Researcher: The target is the DNA-binding transcriptional activator DecR from Deinococci: MDETDRKLLGLLQQNAHTSRAELAQAVGLSPAGVHKRLHKLHTEGYIRRTVGILDRGKLGLDLLCFLKLTFKDNLEAANLPALRRAVEGLPEVLECYTLTGSDDALLKVAVRDHVALRDFLRRFSESQQVVGRVETCIVLEEFKEGTAFPL

The starting minibinder is: SLNPALLKSFVAYFTENEVKDLKDFVRQLKQALKETDDPKIKKALRKLIRMFKELVKMVEKELEEERRNQ

Co-folded model of the target and the binder:
Amino acid sequence: MDETDRKLLGLLQQNAHTSRAELAQAVGLSPAGVHKRLHKLHTEGYIRRTVGILDRGKLGLDLLCFLKLTFKDNLEAANLPALRRAVEGLPEVLECYTLTGSDDALLKVAVRDHVALRDFLRRFSESQQVVGRVETCIVLEEFKEGTAFPL
Amino acid sequence: SLNPALLKSFVAYFTENEVKDLKDFVRQLKQALKETDDPKIKKALRKLIRMFKELVKMVEKELEEERRNQ
């Protein structure tokens, strides 16, 4: 991946609908040259997929939460498979990570409101038996949200 | 005070402990509202206080209904 590819990726991370003509202008290539590079970036997996980024507030998903999880027994081999299965069945879970540090895992969860949050927490509790503690942290304000990596 | 347990009982129980944990959370939100000057954070806290006060009422009603049906 060269400097030209880095510029193309940078532009596409900001707007995937950036026209081929605009991309060509920005990197000093012909449109055919840009096409060839974009094809390679897709086939080599630098661009994994293209998706729409939705406005959570307009969808009525008023609560964004981070759930800090602690397993009942952090030496239990079934912990991670059970957590994986549970979150796969719960569309409210946007992200799930295992972590170094004092917490064992972290979920990012979006729900409509406080009633939906309570319902989700109950369904999460019922979907697995390995989590001993859930600390729900509700986002008060989003200062920065993004999917763009520094290049 | 052990605040990190705010929704711990919420996940596990529909009991009077859940009501206590939710009431404690509302109390904490009210305290945070007094301590912040940021208008956006104040607005978010006021909204959460309204929401979770409503949830307390819902859970209290559910527990009362369960007691009558026993």

Modeller: Every structure and every effect on binding here is computed, not measured.

Researcher: Round 1 makes E54→S, V59→L and E62→Q in the binder's second helix. E54 hydrogen-bonds to target H114, while V59 packs against target R118 and E62 forms a salt bridge with it. Would binding suffer?

Modeller: Yes, it is predicted to suffer. The variant has no reliable placement on the target. Losing a hydrogen bond and a charge pair together may be responsible, but the mutations cannot be separated. The starting design remains the incumbent.

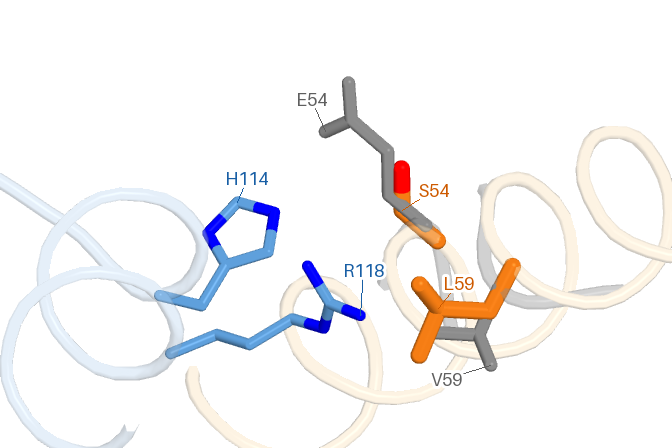
V59→L and E54→S beside target H114 and R118, with old side chains gray, new ones orange and target residues blue. Throughout, dashed lines are the polar contacts of just the one model drawn; the description keeps to bonds found in a majority of the models.

Researcher: Next are F10→W, in a loop resting on target L121, and V59→W, against target R118. Does binding improve on the incumbent?

Modeller: No, predicted binding declines. W10 reaches target L117, L121 and T136, hydrogen-bonding to T136, and W59 still meets R118. But the binder shifts and its E18 loses a salt bridge to R118, perhaps the price of fitting such bulky rings.

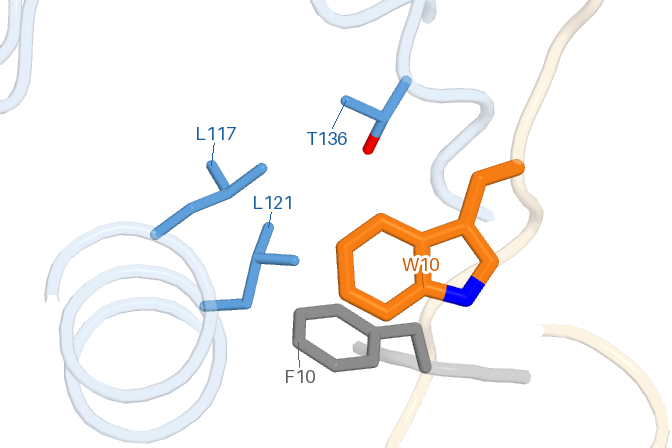
F10→W with target L117, L121 and T136.

Researcher: Take E18→K and L45→K. E18, in the first helix, pairs with target R118, and L45, in the second, packs on target L140. Does this variant bind less well?

Modeller: Yes, far less well in the prediction, with no dependable pose. One lysine would face a like charge and the other would bring charge into a hydrophobic contact, so either could hurt.

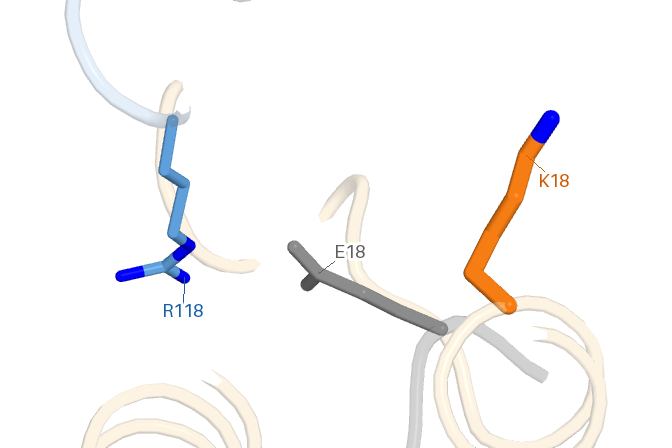
E18→K with target R118.

Researcher: K40→Y replaces a second-helix lysine that forms a salt bridge with target E141, and V59→Q replaces the valine against target R118. The variant and the incumbent bind about equally: true or false?

Modeller: False; the variant is predicted to bind far worse, and its position is uncertain. Tyrosine cannot keep the salt bridge and glutamine makes a nonpolar contact polar, though neither is established as the cause.

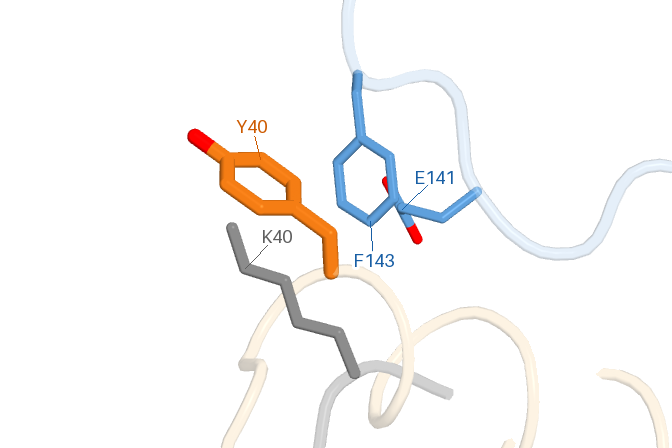
K40→Y with target E141 and F143.

Researcher: Suppose we make L7→V, in the binder's strand where it grazes target V134, and F25→I, in the first helix against target I138. Would binding suffer?

Modeller: Yes, the prediction is weaker. Neither new residue holds a steady contact. The binder shifts, bringing its F10 onto I138 and F14 onto target L121, but taking its F52 off target H114. The smaller side chains probably lack the reach.

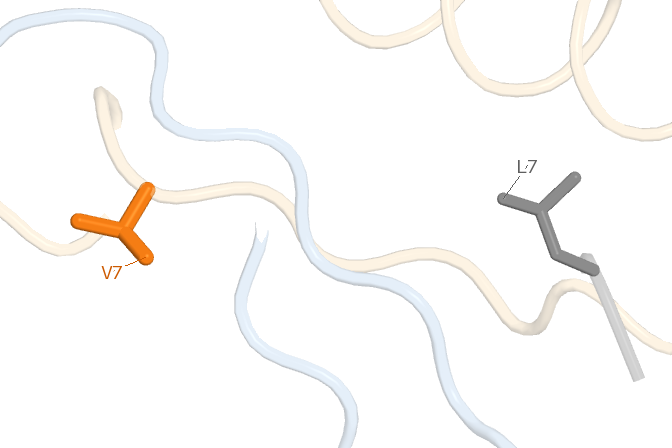
L7→V, with no target residue near enough to draw.

Researcher: Now come K40→L, L45→V and V59→E, at the contacts with target E141, L140 and R118 respectively. Is binding better than the incumbent's?

Modeller: No, it is modelled as worse. L40 and V45 keep their neighbours, although the salt bridge to E141 is gone. E59 pairs with target R118 and R122, but the pose shifts and binder E18 lets go of R118. The new charge pairs may partly just replace an existing one.

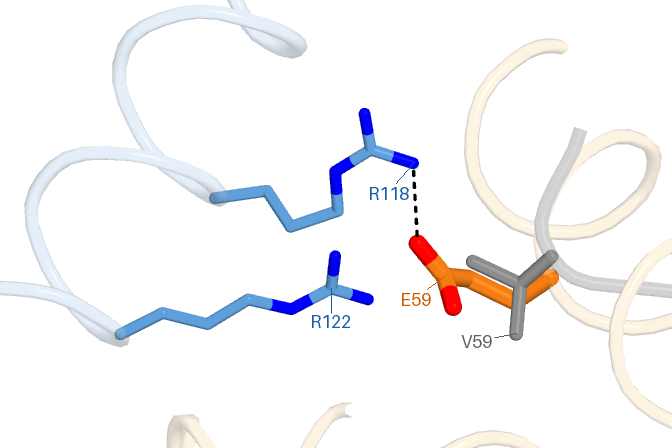
V59→E with target R118 and R122.

Researcher: Consider K8→I, A44→K and M51→Q. Strand residue K8 lies near the like charge of target R133. In the second helix, A44 touches target L140, and M51 packs on target L63, D113 and H114, with a backbone hydrogen bond to H114. Does this bind less well?

Modeller: No, it is predicted to bind better, and it becomes the incumbent. I8 makes no lasting contact, K44 packs on L140, and Q51 keeps the packing and hydrogen bond at H114. The pose shifts, putting binder F14 on target L121. Relief of the repulsion with R133 is a plausible reason, but the three mutations share the credit.

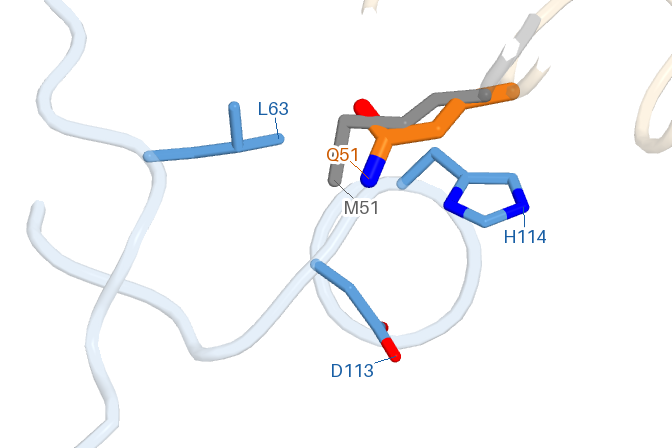
M51→Q with target L63, D113 and H114.

Researcher: Next are S9→I, K40→V and E54→N. Strand residue S9 has no steady contact, K40 now only brushes target E141, and E54 hydrogen-bonds to target H114. My claim is that binding matches the incumbent's. True?

Modeller: True, the predictions are about equal, so the incumbent stays. I9 grazes target R133 and V134, while V40 and N54 lose touch. As the pose shifts, binder Y13 gains target R122 and binder F14 leaves target L121. The contacts of K40 and E54 seem dispensable here, unless those gains mask their loss.

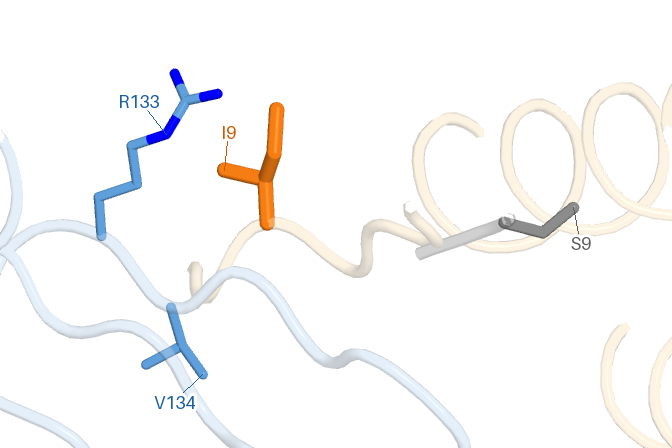
S9→I with target R133 and V134.

Researcher: E18→V removes the acid paired with target R118, and F52→I removes a second-helix ring packed on target H114 and I138. Would these cost binding?

Modeller: Yes, heavily, by the prediction, and no convincing pose emerges. Valine cannot pair with arginine, and isoleucine probably cannot span what the ring does. Either loss could account for it.

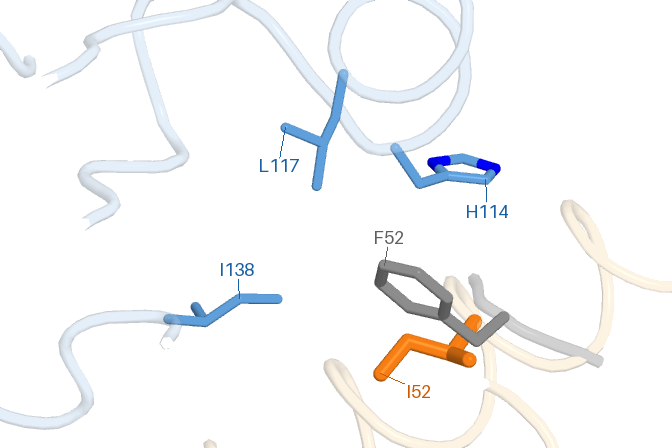
F52→I with target H114, L117 and I138.

Researcher: What about F52→Q, at the same ring, with E62→Q, whose glutamate now bridges to both target R118 and R122? Does binding improve?

Modeller: No, it is computed to fall sharply, again without a trustworthy pose. The likely trouble is that a nonpolar contact turns polar just as the arginines lose a negative partner.

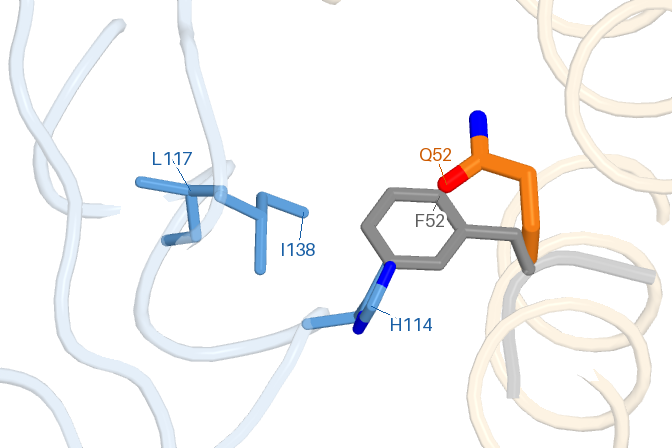
F52→Q with target H114, L117 and I138.

Researcher: Try M58→Y and V59→Q, late in the second helix. M58 currently has no stable contact, and V59 rests on target R118. Is this a weaker binder than the incumbent?

Modeller: Yes, it is expected to be weaker. Y58 skims R118, Q59 hydrogen-bonds to it, and binder L55 gains target H114. However, binder E18 and E62 both lose their salt bridges to R118. A neutral hydrogen bond is probably poor compensation.

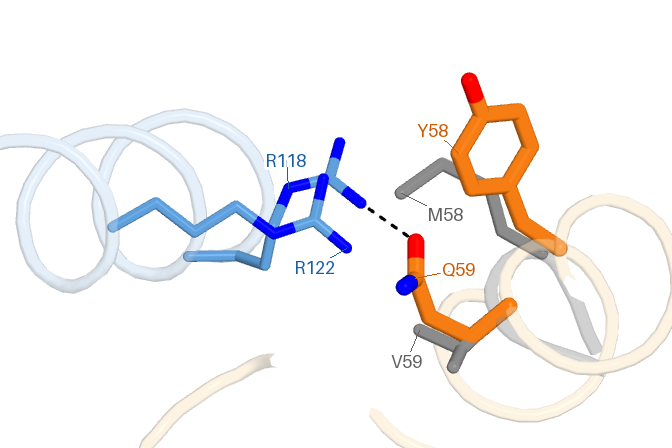
V59→Q and M58→Y with target R118 and R122.

Researcher: Three loop mutations follow: V11→L, Y13→F and D38→S. V11 lightly touches target V134 and E135, Y13 lightly touches target S125 and V134, and D38 sits near the like charge of target E141. True or false: binding is about unchanged?

Modeller: True, as predicted, and they are not kept. L11 packs on target R133, F13 packs on target R118 and L121, and S38 removes the repulsion. The contacts do not explain why this brings no gain.

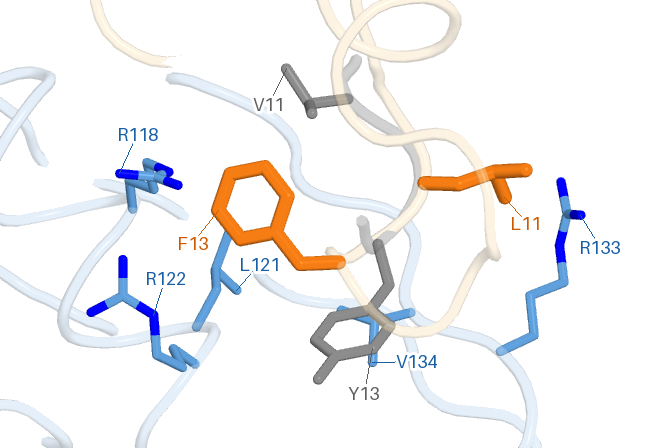
Y13→F and V11→L with target R118, L121, R122, R133 and V134.

Researcher: K44→G removes the side chain lying on target L140, and Q51→S shortens the one on target H114. Would binding suffer?

Modeller: Yes, predicted binding drops. S51 keeps the packing and backbone hydrogen bond at H114, but G44 loses L140, and binder F14 comes off target L121. Glycine is the likelier culprit, since it offers nothing to pack and tends to loosen helices, though it is not tested alone.

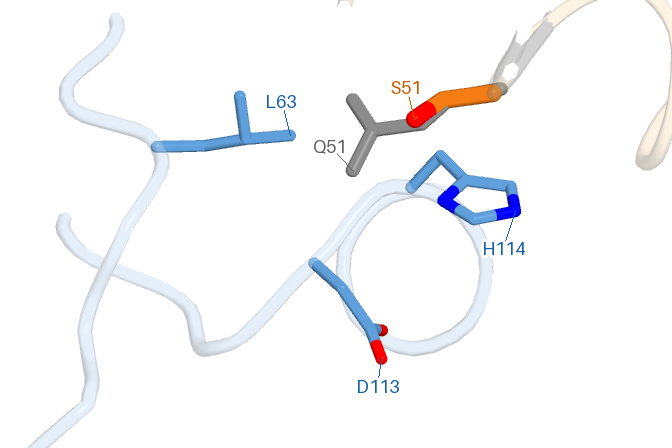
Q51→S with target L63, D113 and H114.

Researcher: Now take K40→Y, F52→S and V59→D. K40 brushes target E141, F52 packs on target H114 and I138, and V59 lies on target R118. Any improvement over the incumbent?

Modeller: No, the prediction is far worse, with no reliable placement. Serine would leave most of the ring's space empty, which fits the other substitutions at 52, although Y40 and D59 may contribute.

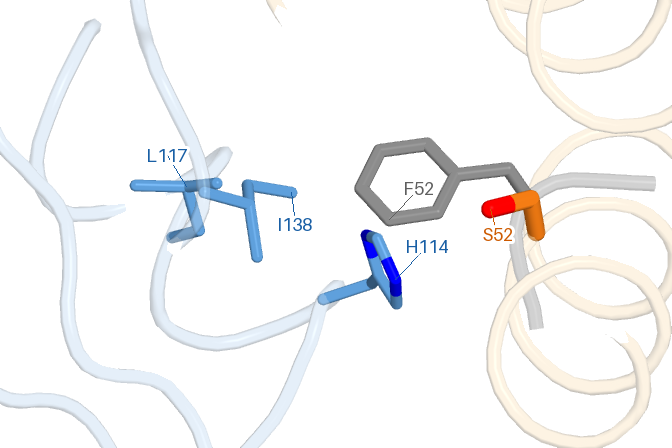
F52→S with target H114, L117 and I138.

Researcher: F10→K changes the loop ring now resting on target T136, and F25→Y adds a hydroxyl to the ring on target I138. Does this variant bind less well?

Modeller: Yes, less well as modelled. Y25 stays on I138, but K10 only grazes target Q129. The pose shifts, with binder L55 gaining target H114 and binder F14 leaving target R118 and L121. The loop probably loses an anchor that a flexible, charged chain cannot replace.

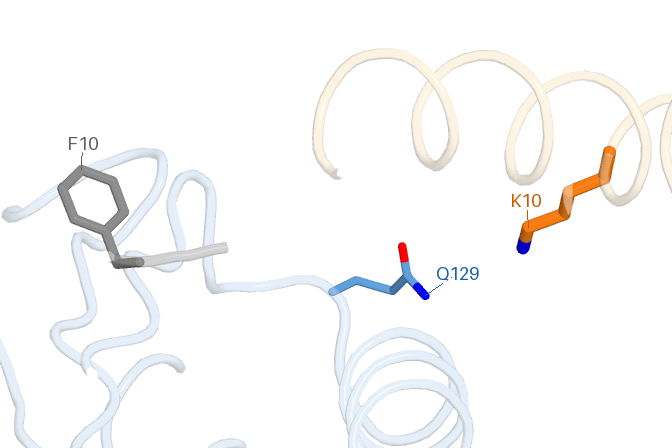
F10→K with target Q129.

Researcher: Next are L48→R and F52→L, a helical turn apart. Both old residues pack on target I138, and F52 also on target H114. I claim the variant binds about as well as the incumbent. True or false?

Modeller: False; it is predicted to bind far worse, in a different pose. R48 hydrogen-bonds to the backbone of target V139 and L140, and L52 has no steady contact. The hydrophobic cover over I138 appears to matter more than those new bonds.

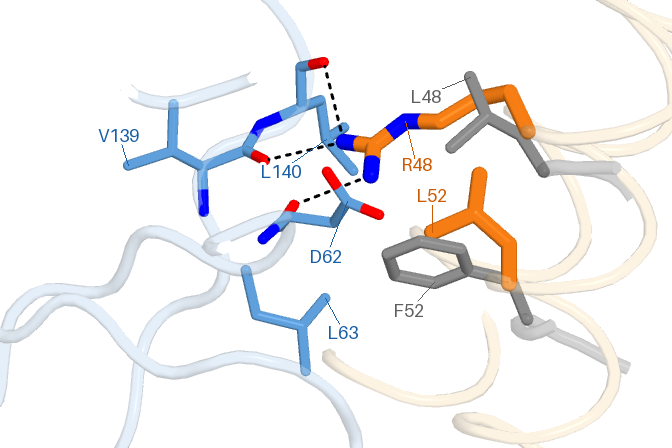
L48→R and F52→L with target D62, L63, V139 and L140.

Researcher: A5→S lies in the loop before the binder's strand, and T15→L in the first helix. Neither old residue has a steady target contact. Would binding suffer?

Modeller: No, it is predicted to improve, and this becomes the incumbent. S5 packs on and hydrogen-bonds to target E135, while L15 grazes target R118 and R122. The pose shifts: binder L6 pairs backbone to backbone with target T136, binder L7 packs on target R133 and E135, and binder F14 leaves R118 and target L121. The gain plausibly comes from seating the binder's strand along the target's, though either mutation could prompt that.

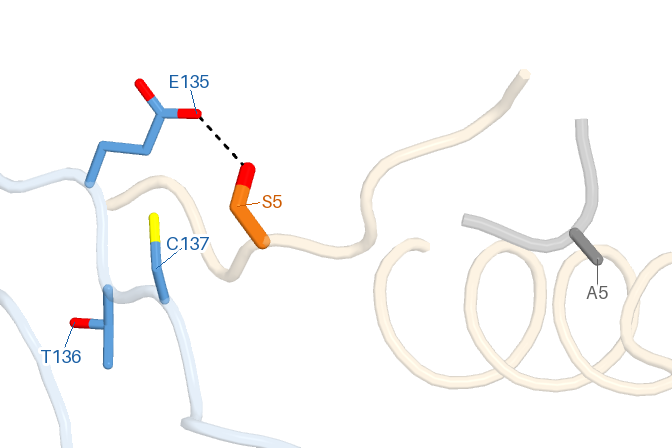
A5→S with target E135, T136 and C137.

Researcher: Then come V11→E and F14→N, both in the loop after the strand. V11 just brushes target G132, and F14 now has no steady contact. Is binding improved?

Modeller: Yes, greatly, according to the prediction, so this is the new incumbent. E11 packs on target K72 and G132, N14 holds no contact, and binder Y13 settles on target R122 and S125. Glutamate may suit the nearby lysine, though no salt bridge appears, and dropping an idle ring may let the loop settle. Their shares are unknown.

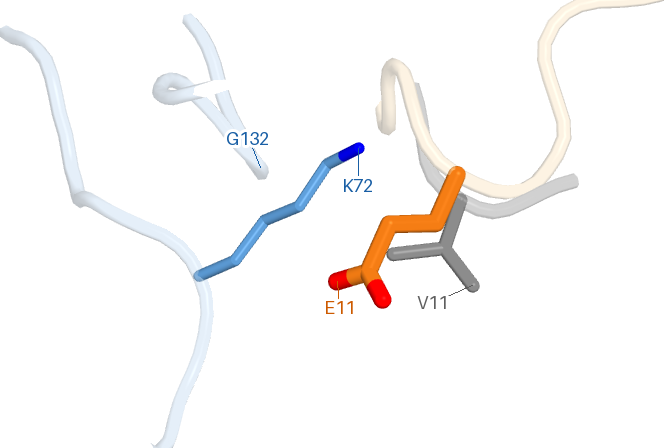
V11→E with target K72 and G132.

Researcher: Consider F10→L and L55→R. F10 now nestles among target F124, S125, V131, G132 and V134, bonding backbone to backbone with G132. L55, in the second helix, packs on target H114 and R118. Does this bind less well?

Modeller: Yes, far less well by the prediction. L10 keeps the backbone bond but loses F124 and the packing on G132. R55 keeps its neighbours but sets a positive charge beside R118. Binder Y13 leaves target R122 and S125, and binder F52 leaves target L117. An underfilled pocket and repulsion are both plausible causes.

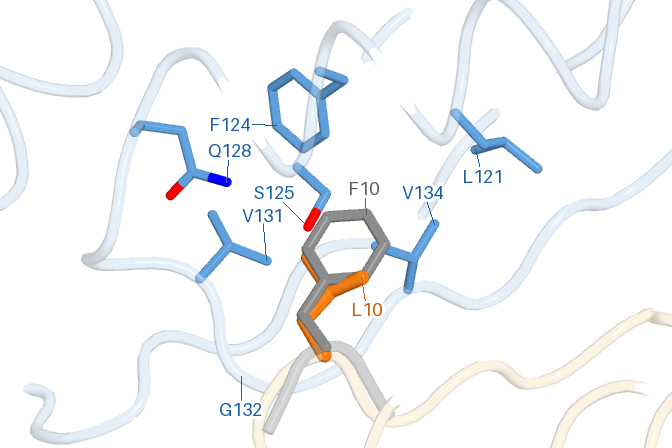
F10→L with target L121, F124, S125, Q128, V131, G132 and V134.

Researcher: Which design comes out best overall?

Modeller: The one carrying A5→S, K8→I, V11→E, F14→N, T15→L, A44→K and M51→Q. It is predicted to bind far better than the start, with a confidently modelled interface: SLNPSLLISFEAYNLENEVKDLKDFVRQLKQALKETDDPKIKKKLRKLIRQFKELVKMVEKELEEERRNQ

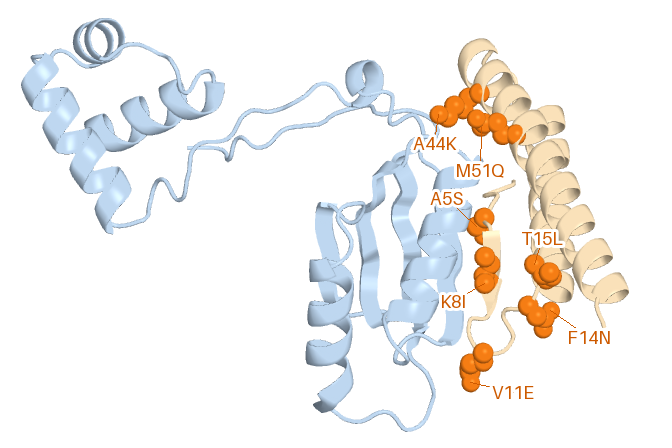
The final complex, with the target pale blue, the binder pale orange and side chains that differ from the start as orange spheres.

Researcher: What does this target want from a binder?

Modeller: Every round combines mutations, so preferences at single positions are inferences. The predictions favor a binder strand lying along the target's, with the backbones of binder L6, I8 and F10 bonded to target T136, V134 and G132, and a small polar residue at 5 for target E135. They favor phenylalanine at 10, among target F124, V131 and V134, and a following loop with E11 by target K72, a polar residue at 14, and Y13 on target R122 and S125.

On the helices, they favor hydrophobic cover for target I138 from binder F25, L48 and especially F52, and for target L140 from I41, L45 and the stem of K44. Target H114 takes binder Q51, F52 and L55. Target R118 is best served by acids at 18 and 62, with compact nonpolar residues at 55 and 59.

They disfavor positive charge near target R118 or R133, replacing the rings at 10 and 52, charge at 45 or 48, glycine at 44, and new contacts at 59 that come at the expense of existing salt bridges to R118.